# Substitutions in a nanobody against a DUF5753 protein

The surface this nanobody covered consisted mostly of β-strands, with exposed backbone available for hydrogen bonds and a patch of valine and leucine side chains flanked by charged residues. It belonged to a DUF5753 domain-containing protein from Streptomycetaceae, and the sequence used may be a single domain of that protein.

Target sequence: MTPMRRDAVYDHRAQQSALPVLVHYDDGGTAESLLVLTPDQVELYAIQFERLISQREQAQGNAA

Starting nanobody: EVQLLESGGGLVQAGDSLRLSCAASGRTSSIDGTGWFRQAPGKEREFVAAIHWIGDITYYADSVKGRFTISRDNAKNTVYLQMNSLKPEDTAIYYCAAATLRNGFWSTREDNFDYWGQGTQVTVSS

Here is the predicted structure of the unmutated complex.
Amino acid sequence: MTPMRRDAVYDHRAQQSALPVLVHYDDGGTAESLLVLTPDQVELYAIQFERLISQREQAQGNAA
Amino acid sequence: EVQLLESGGGLVQAGDSLRLSCAASGRTSSIDGTGWFRQAPGKEREFVAAIHWIGDITYYADSVKGRFTISRDNAKNTVYLQMNSLKPEDTAIYYCAAATLRNGFWSTREDNFDYWGQGTQVTVSS
Repeated sequence: MTPMRRDAVYDHRAQQSALPVLVHYDDGGTAESLLVLTPDQVELYAIQFERLISQREQAQGNAA
Repeated sequence: EVQLLESGGGLVQAGDSLRLSCAASGRTSSIDGTGWFRQAPGKEREFVAAIHWIGDITYYADSVKGRFTISRDNAKNTVYLQMNSLKPEDTAIYYCAAATLRNGFWSTREDNFDYWGQGTQVTVSS
């Protein structure tokens, strides 16, 4: 699956977030899809993404 | 145990509009998205439009973008498909389909939908 260029959405009524993605199937088909996340899952991924950014910065700094 | 009932189909002329309704009954609180698919004679069933309850996010097949609008009335457990500028190529049986709550994943692919209506015929004459 790949991220789409559609905004992620928070819906307070459901207290959930939706992340648009495009799924690619082995038959060559695609389907627009959603990853539905709880607030705790959003916070978890935010931490993971920050760690990934830091890892990339460290690798770039070491190369210099 | 969700039942879906489509209505609003019929015979119209090219350029006309129709509004399809999909009324859900039973355990409707478990539904998190509703879609419309269509099947013309001799063709595979194809995706038309869908709406997901989170954010009321909508999806359309390229062939109907700008002409069809999906919407919902949560108070009535009903989803609508407004079809404008109808063409003979839109002639098909239109099926309403519902997806139940999933562990973090929802999709517009046909196999994501657990419940299906009986279909309503839309015929567009030239």

All structures, and all verdicts on whether binding rose, fell or held steady, came from computation rather than measurement. Residues are numbered sequentially along each chain, without an antibody numbering scheme.

Two binder loops made most of the starting contacts. CDR2 lay across target residues including Val9, Asp11 and Leu34, while CDR3 paired its backbone with the target strand from Glu32 to Val36. Each variant was made from the best design so far, called the template.

1. D56S+R109S changed both loops. The binder's Asp56, in CDR2, had only grazed target Arg13, whereas its Arg109, in CDR3, had rested on target Tyr25 and formed a salt bridge with Asp27. The variant was a far poorer predicted binder and could not be placed reliably on the target. Serine is short and uncharged, so losing the arginine's interactions was a plausible cause, though neither substitution was tested alone.

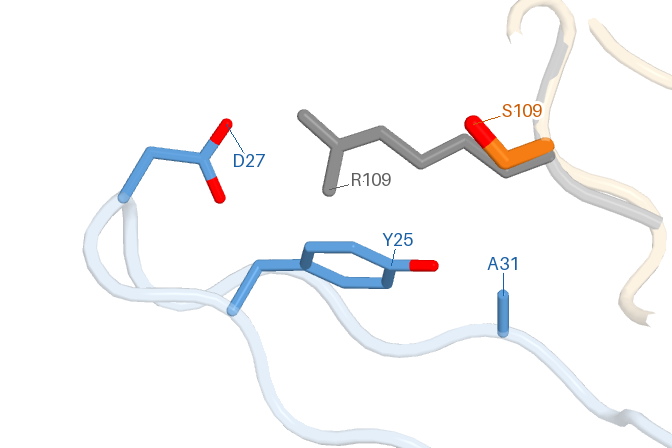
R109S laid onto the template's pose, with the old side chain gray, the new one orange and target Tyr25, Asp27 and Ala31 blue. Throughout, dashed lines are the polar contacts of just the one model drawn; only those that persist from model to model count as bonds in the text.

2. Y59Q+F105H replaced two aromatic binder residues: Tyr59 in CDR2, which lay against target Glu32, and Phe105 in CDR3, which covered target Val23 and Ser33. The pair came out far behind in the prediction. No dependable binding arrangement emerged, perhaps because both replacements offered less nonpolar surface to bury.

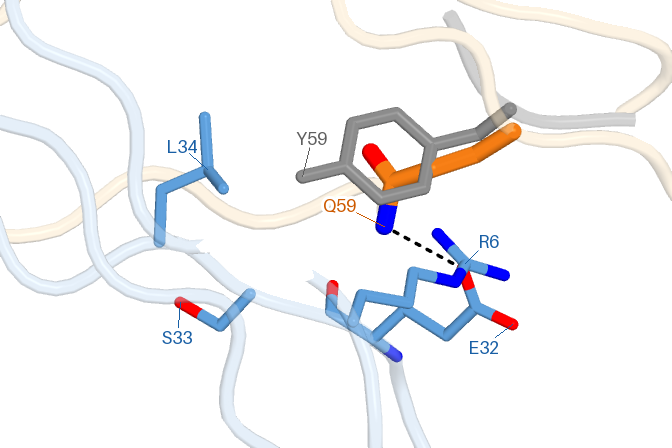
Y59Q beside target Arg6, Glu32, Ser33 and Leu34.

3. S107Y altered a CDR3 serine that hydrogen-bonded to target Ser33. This single substitution was expected to hurt badly, and the binder's position became uncertain. The serine sat between two residues that paired with the target's backbone, where a bulky ring may have kept the strands apart.

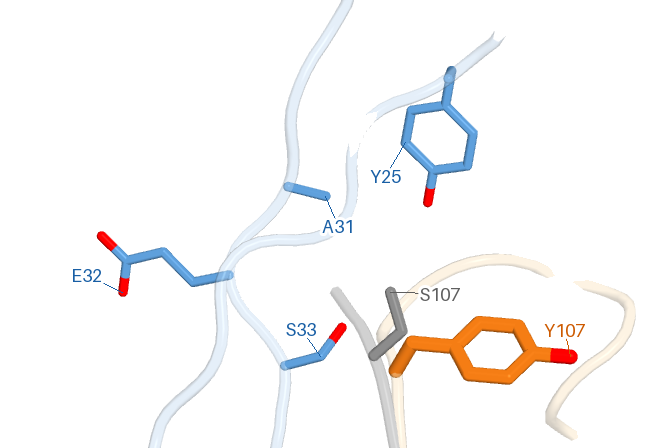
S107Y with target Tyr25, Ala31, Glu32 and Ser33.

4. T58V+G104D involved two binder residues with backbone hydrogen bonds, Thr58 to target Arg6 and Gly104 to target Val36. The result was a poorer predicted binder, with no trustworthy model of the complex. Valine is close to threonine in shape, so suspicion fell more on replacing the CDR3 glycine, which can fit spaces and backbone angles that other residues cannot.

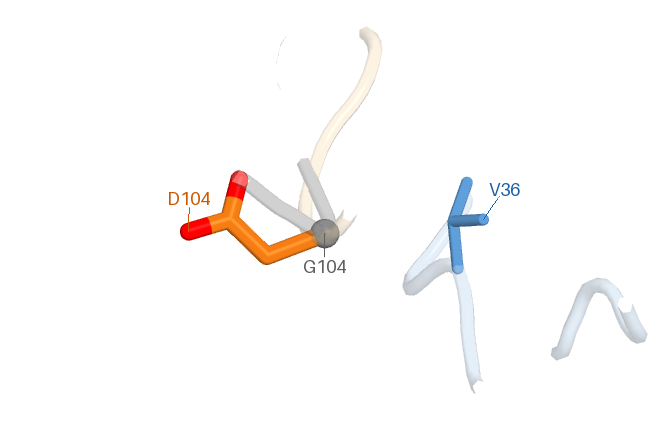
G104D next to target Val36.

5. Y59D+R109I removed the binder's tyrosine on target Glu32 and its arginine on target Tyr25 and Asp27. The prediction put this variant far behind, without a clear placement. Aspartate may have been repelled by the target's glutamate, and isoleucine could not supply a salt bridge.

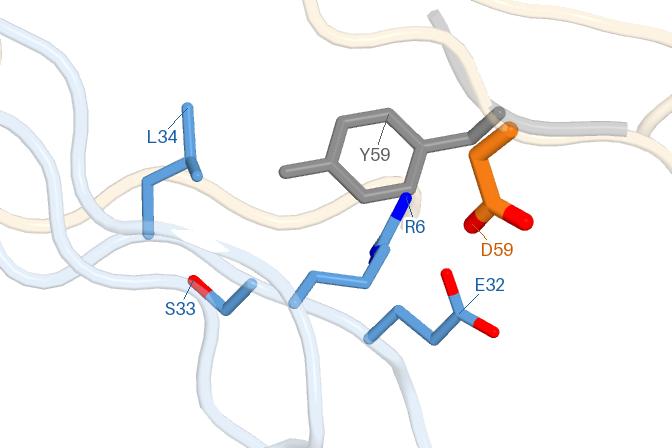
Y59D near target Arg6, Glu32, Ser33 and Leu34.

6. D56K+R109N reversed the binder's charge near target Arg13 and put an amide in place of the arginine that reached target Tyr25 and Asp27. Together they were expected to hurt greatly. The new contacts could not be established, but lysine near a positive residue and a neutral group too short for the arginine's role were both possible liabilities.

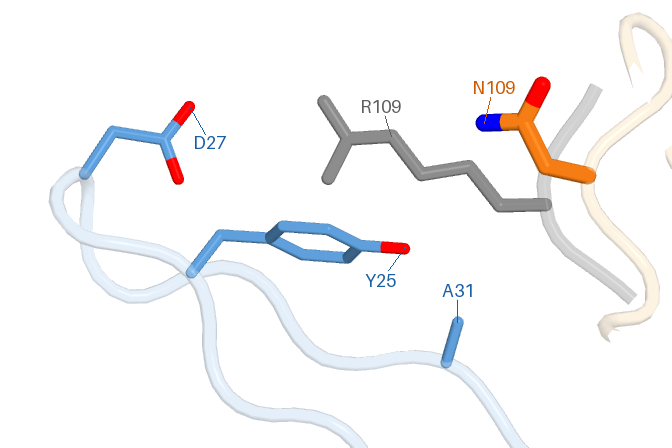
R109N with target Tyr25, Asp27 and Ala31.

7. D56E+S107E lengthened the binder's acid near target Arg13 and replaced its serine bonded to target Ser33. This was a much poorer predicted binder, with no settled position. The first change was conservative, so the likelier problem was a larger, negative side chain at 107, close to target Glu32.

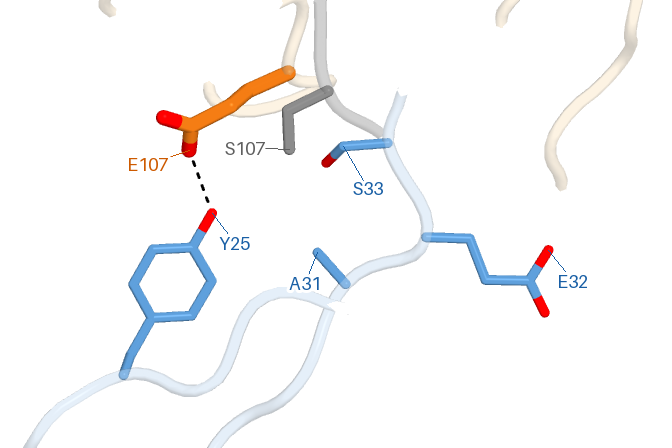
S107E beside target Tyr25, Ala31, Glu32 and Ser33.

8. H52F+F113Y changed a CDR2 histidine that leaned on target Leu34 and a CDR3 phenylalanine with no consistent target contact. The variant came out ahead in the prediction and became the template. The binder's Phe52 touched both Leu34 and Val36 of the target, and its Leu101 also gained contact with that valine. A nonpolar ring probably suited this hydrophobic patch better than histidine did. Binder Tyr113 still made no steady contact, though an indirect contribution remained possible.

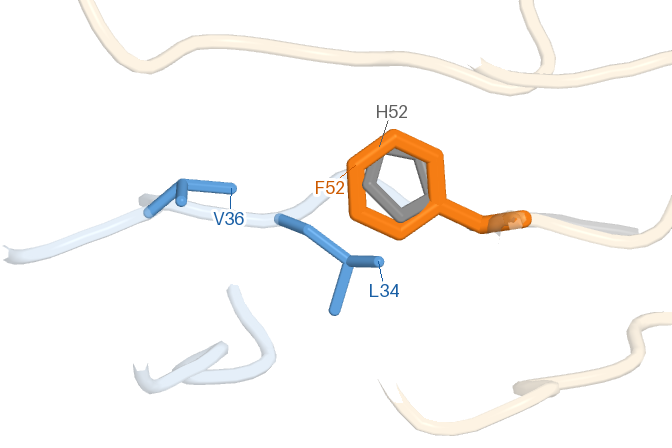
H52F with target Leu34 and Val36.

9. Y59H+R109M replaced binder Tyr59, which in the new template touched target Arg6, Glu32 and Leu34, and binder Arg109, still engaged with target Tyr25 and Asp27. The combination was expected to hurt severely and gave no reliable complex. Methionine retained much of arginine's length without its charge, and histidine offered a smaller, more polar ring; either could have been responsible.

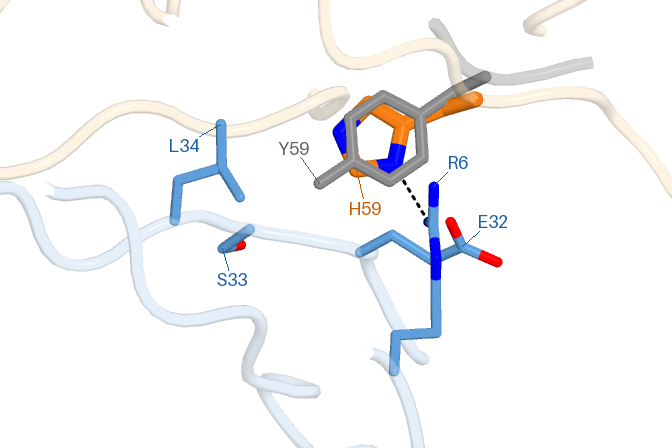
Y59H alongside target Arg6, Glu32, Ser33 and Leu34.

10. T108Y changed a CDR3 threonine that sat against target Glu32, paired backbones with it and made a further hydrogen bond to its main chain. The variant fell far behind in the prediction, leaving its contacts unresolved. Threonine holds a hydroxyl close to the backbone, and tyrosine's distant hydroxyl probably could not stand in for it.

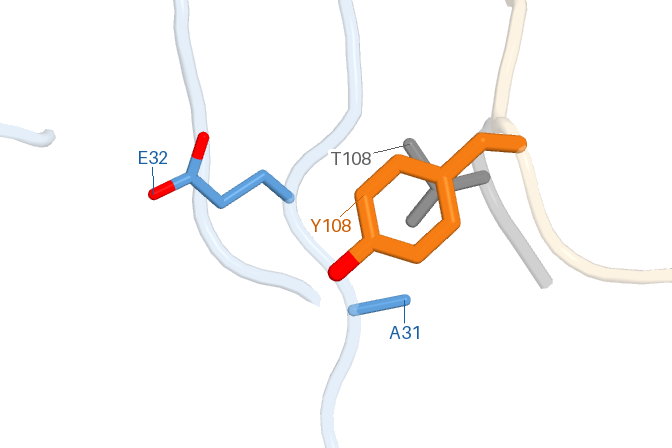
T108Y next to target Ala31 and Glu32.

11. W53Y+T58F altered CDR2, where Trp53 now only brushed target Asp11 and Thr58 made a backbone hydrogen bond to target Arg6. This was a better predicted binder, and both substitutions joined the template. Binder Tyr53 lightly touched target Asp11 and Arg13, while binder Phe58 kept the backbone bond. These nearly unchanged contacts did not explain the gain.

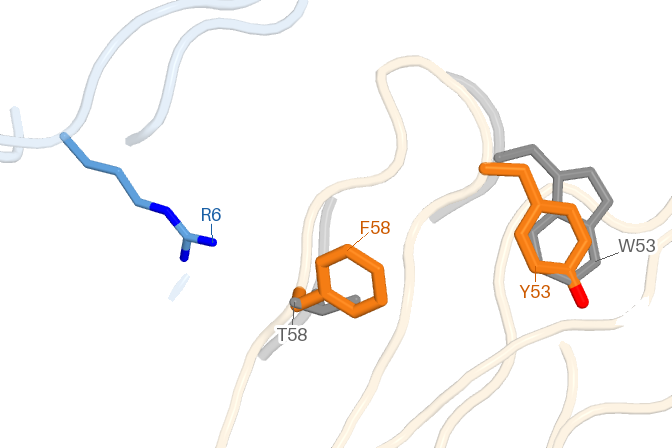
W53Y+T58F with target Arg6.

12. G104W put the largest side chain on the CDR3 glycine that paired with the backbone of target Val36. It came out far behind in the prediction. The backbone bond survived, and the tryptophan even added contacts with target Leu35 and Leu37. The contacts therefore did not account for the loss, although strain in a loop suited to glycine might have.

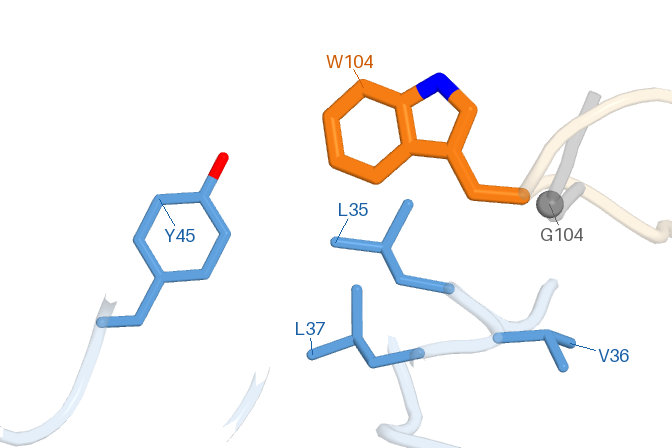
G104W among target Leu35, Val36, Leu37 and Tyr45.

13. I54L+F105R changed the CDR2 isoleucine nestled against target Asp11, Ala14 and Gln16, along with the CDR3 ring over target Val23 and Ser33. The variant was a far poorer predicted binder, with no convincing placement. A charge beside the target's valine was probably costly, and leucine's different branching may also have fitted less well.

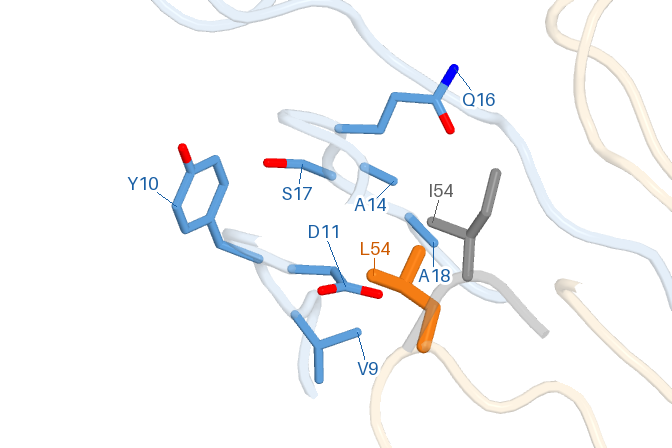
I54L with nearby target residues, including Asp11, Ala14 and Gln16.

14. Y59W+F105N enlarged the binder's ring on target Arg6, Glu32 and Leu34 and removed its ring on target Val23 and Ser33. The pair was expected to hurt substantially, and the interface could not be modelled with confidence. As in the other variants at 105, a more polar residue may have sacrificed hydrophobic packing, but crowding by tryptophan was also possible.

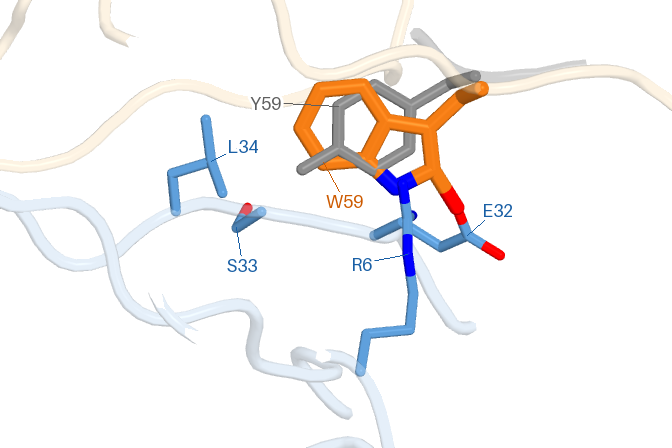
Y59W beside target Arg6, Glu32, Ser33 and Leu34.

15. Y59F+S107R took the hydroxyl off the binder's tyrosine on target Arg6, Glu32 and Leu34 and replaced its serine bonded to target Ser33. In the prediction, the variant finished far behind. Binder Phe59 kept the same partners, Arg107 lay against target Ser33 and hydrogen-bonded to target Tyr25, and binder Phe105 gained contact with target Met1. Losing the serine's short hydrogen bond may have outweighed these additions.

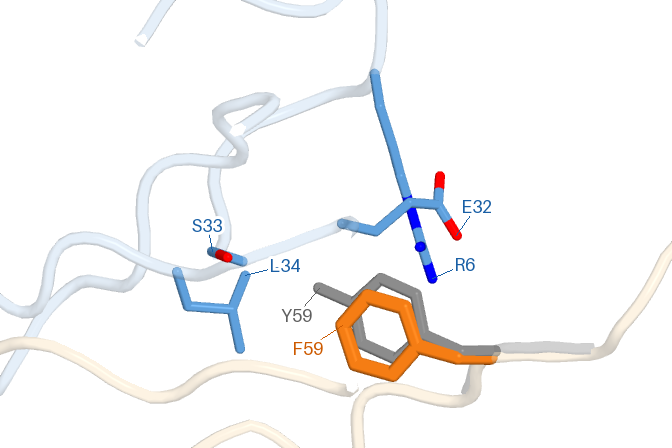
Y59F, from the paired variant, with target Arg6, Glu32, Ser33 and Leu34.

16. I54T placed a smaller, polar residue where the CDR2 isoleucine met target Asp11, Ala14 and Gln16. On its own it made a much poorer predicted binder, with no well-defined position. Threonine shares isoleucine's branching near the backbone, which suggested that nonpolar bulk mattered here despite the partly polar surroundings.

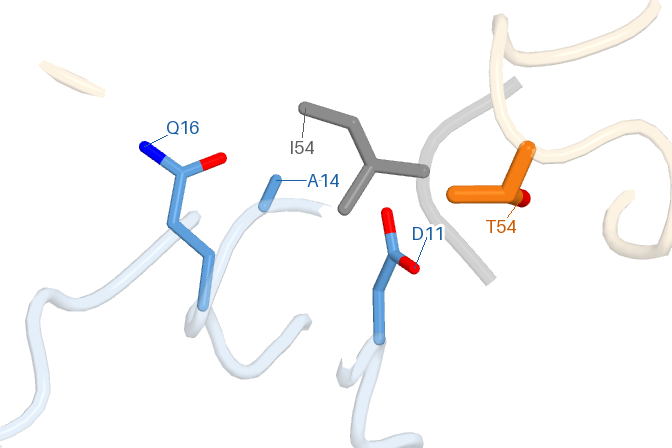
I54T near target Asp11, Ala14 and Gln16.

17. Y59F alone removed the hydroxyl from the binder's ring on target Arg6, Glu32 and Leu34. It came out ahead in the prediction and was kept. Binder Phe59 stayed on target Glu32 and Leu34 but no longer touched Arg6; possibly the hydroxyl had been costly to bury. Because variant 15 differed from this one only by S107R, its large predicted loss could now be traced to that arginine.

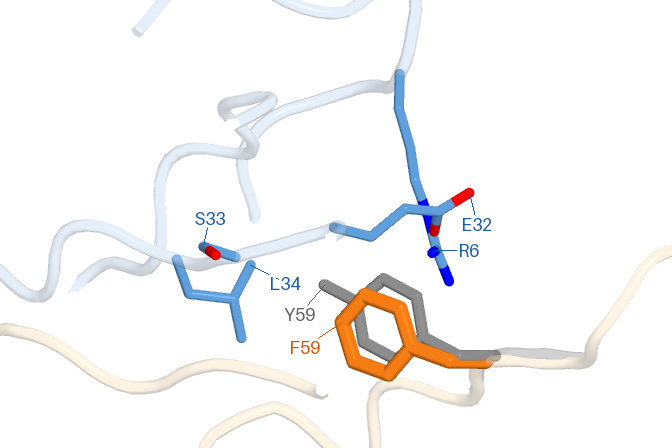
Y59F as a single substitution, with target Arg6, Glu32, Ser33 and Leu34.

Variant 17 was the best design overall, carrying H52F+W53Y+T58F+Y59F+F113Y. It was a far better predicted binder than the starting nanobody, and its interface was modelled with moderate confidence.

Final nanobody: EVQLLESGGGLVQAGDSLRLSCAASGRTSSIDGTGWFRQAPGKEREFVAAIFYIGDIFFYADSVKGRFTISRDNAKNTVYLQMNSLKPEDTAIYYCAAATLRNGFWSTREDNYDYWGQGTQVTVSS

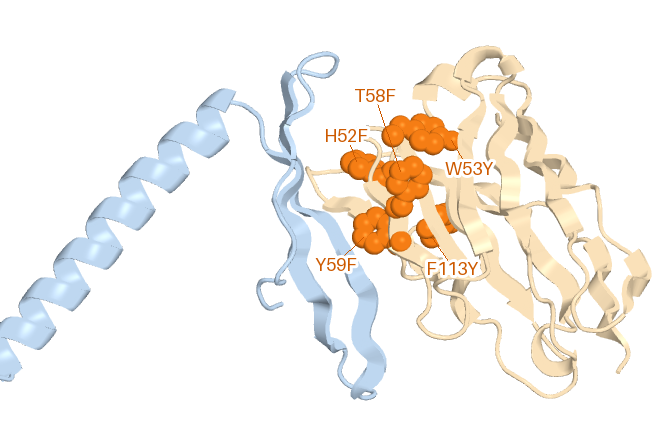
The final complex, with the target pale blue, the binder pale orange and the side chains that differ from the start as orange spheres.

In the binder's CDR2, the predictions favored hydrophobic side chains: Phe52 on target Leu34 and Val36, Ile57 on target Val9 and Leu34, and Phe59 on target Glu32 and Leu34. Binder position 54 strongly preferred isoleucine to threonine, while Gly55 and Phe58 anchored the loop through backbone hydrogen bonds to target Asp11 and Arg6. Of the retained substitutions, only Y59F was isolated; the others were expected to help as pairs.

In CDR3, the predictions favored preserving the strand pairing of binder Gly104, Trp106 and Thr108 with target Val36, Leu34 and Glu32. That meant glycine at 104 and small hydroxyl-bearing residues at 107 and 108. The binder's Phe105 and Arg109 also looked worth keeping, although they were only changed alongside other residues, and the final arginine rested on target Tyr25 without its earlier salt bridge. The changes to avoid were added bulk at binder positions 104, 107 and 108, and probably polar replacements at 54 and 105. Overall, the predictions favored a binder that fitted closely along the target's strand and covered the neighboring leucine and valines with nonpolar side chains.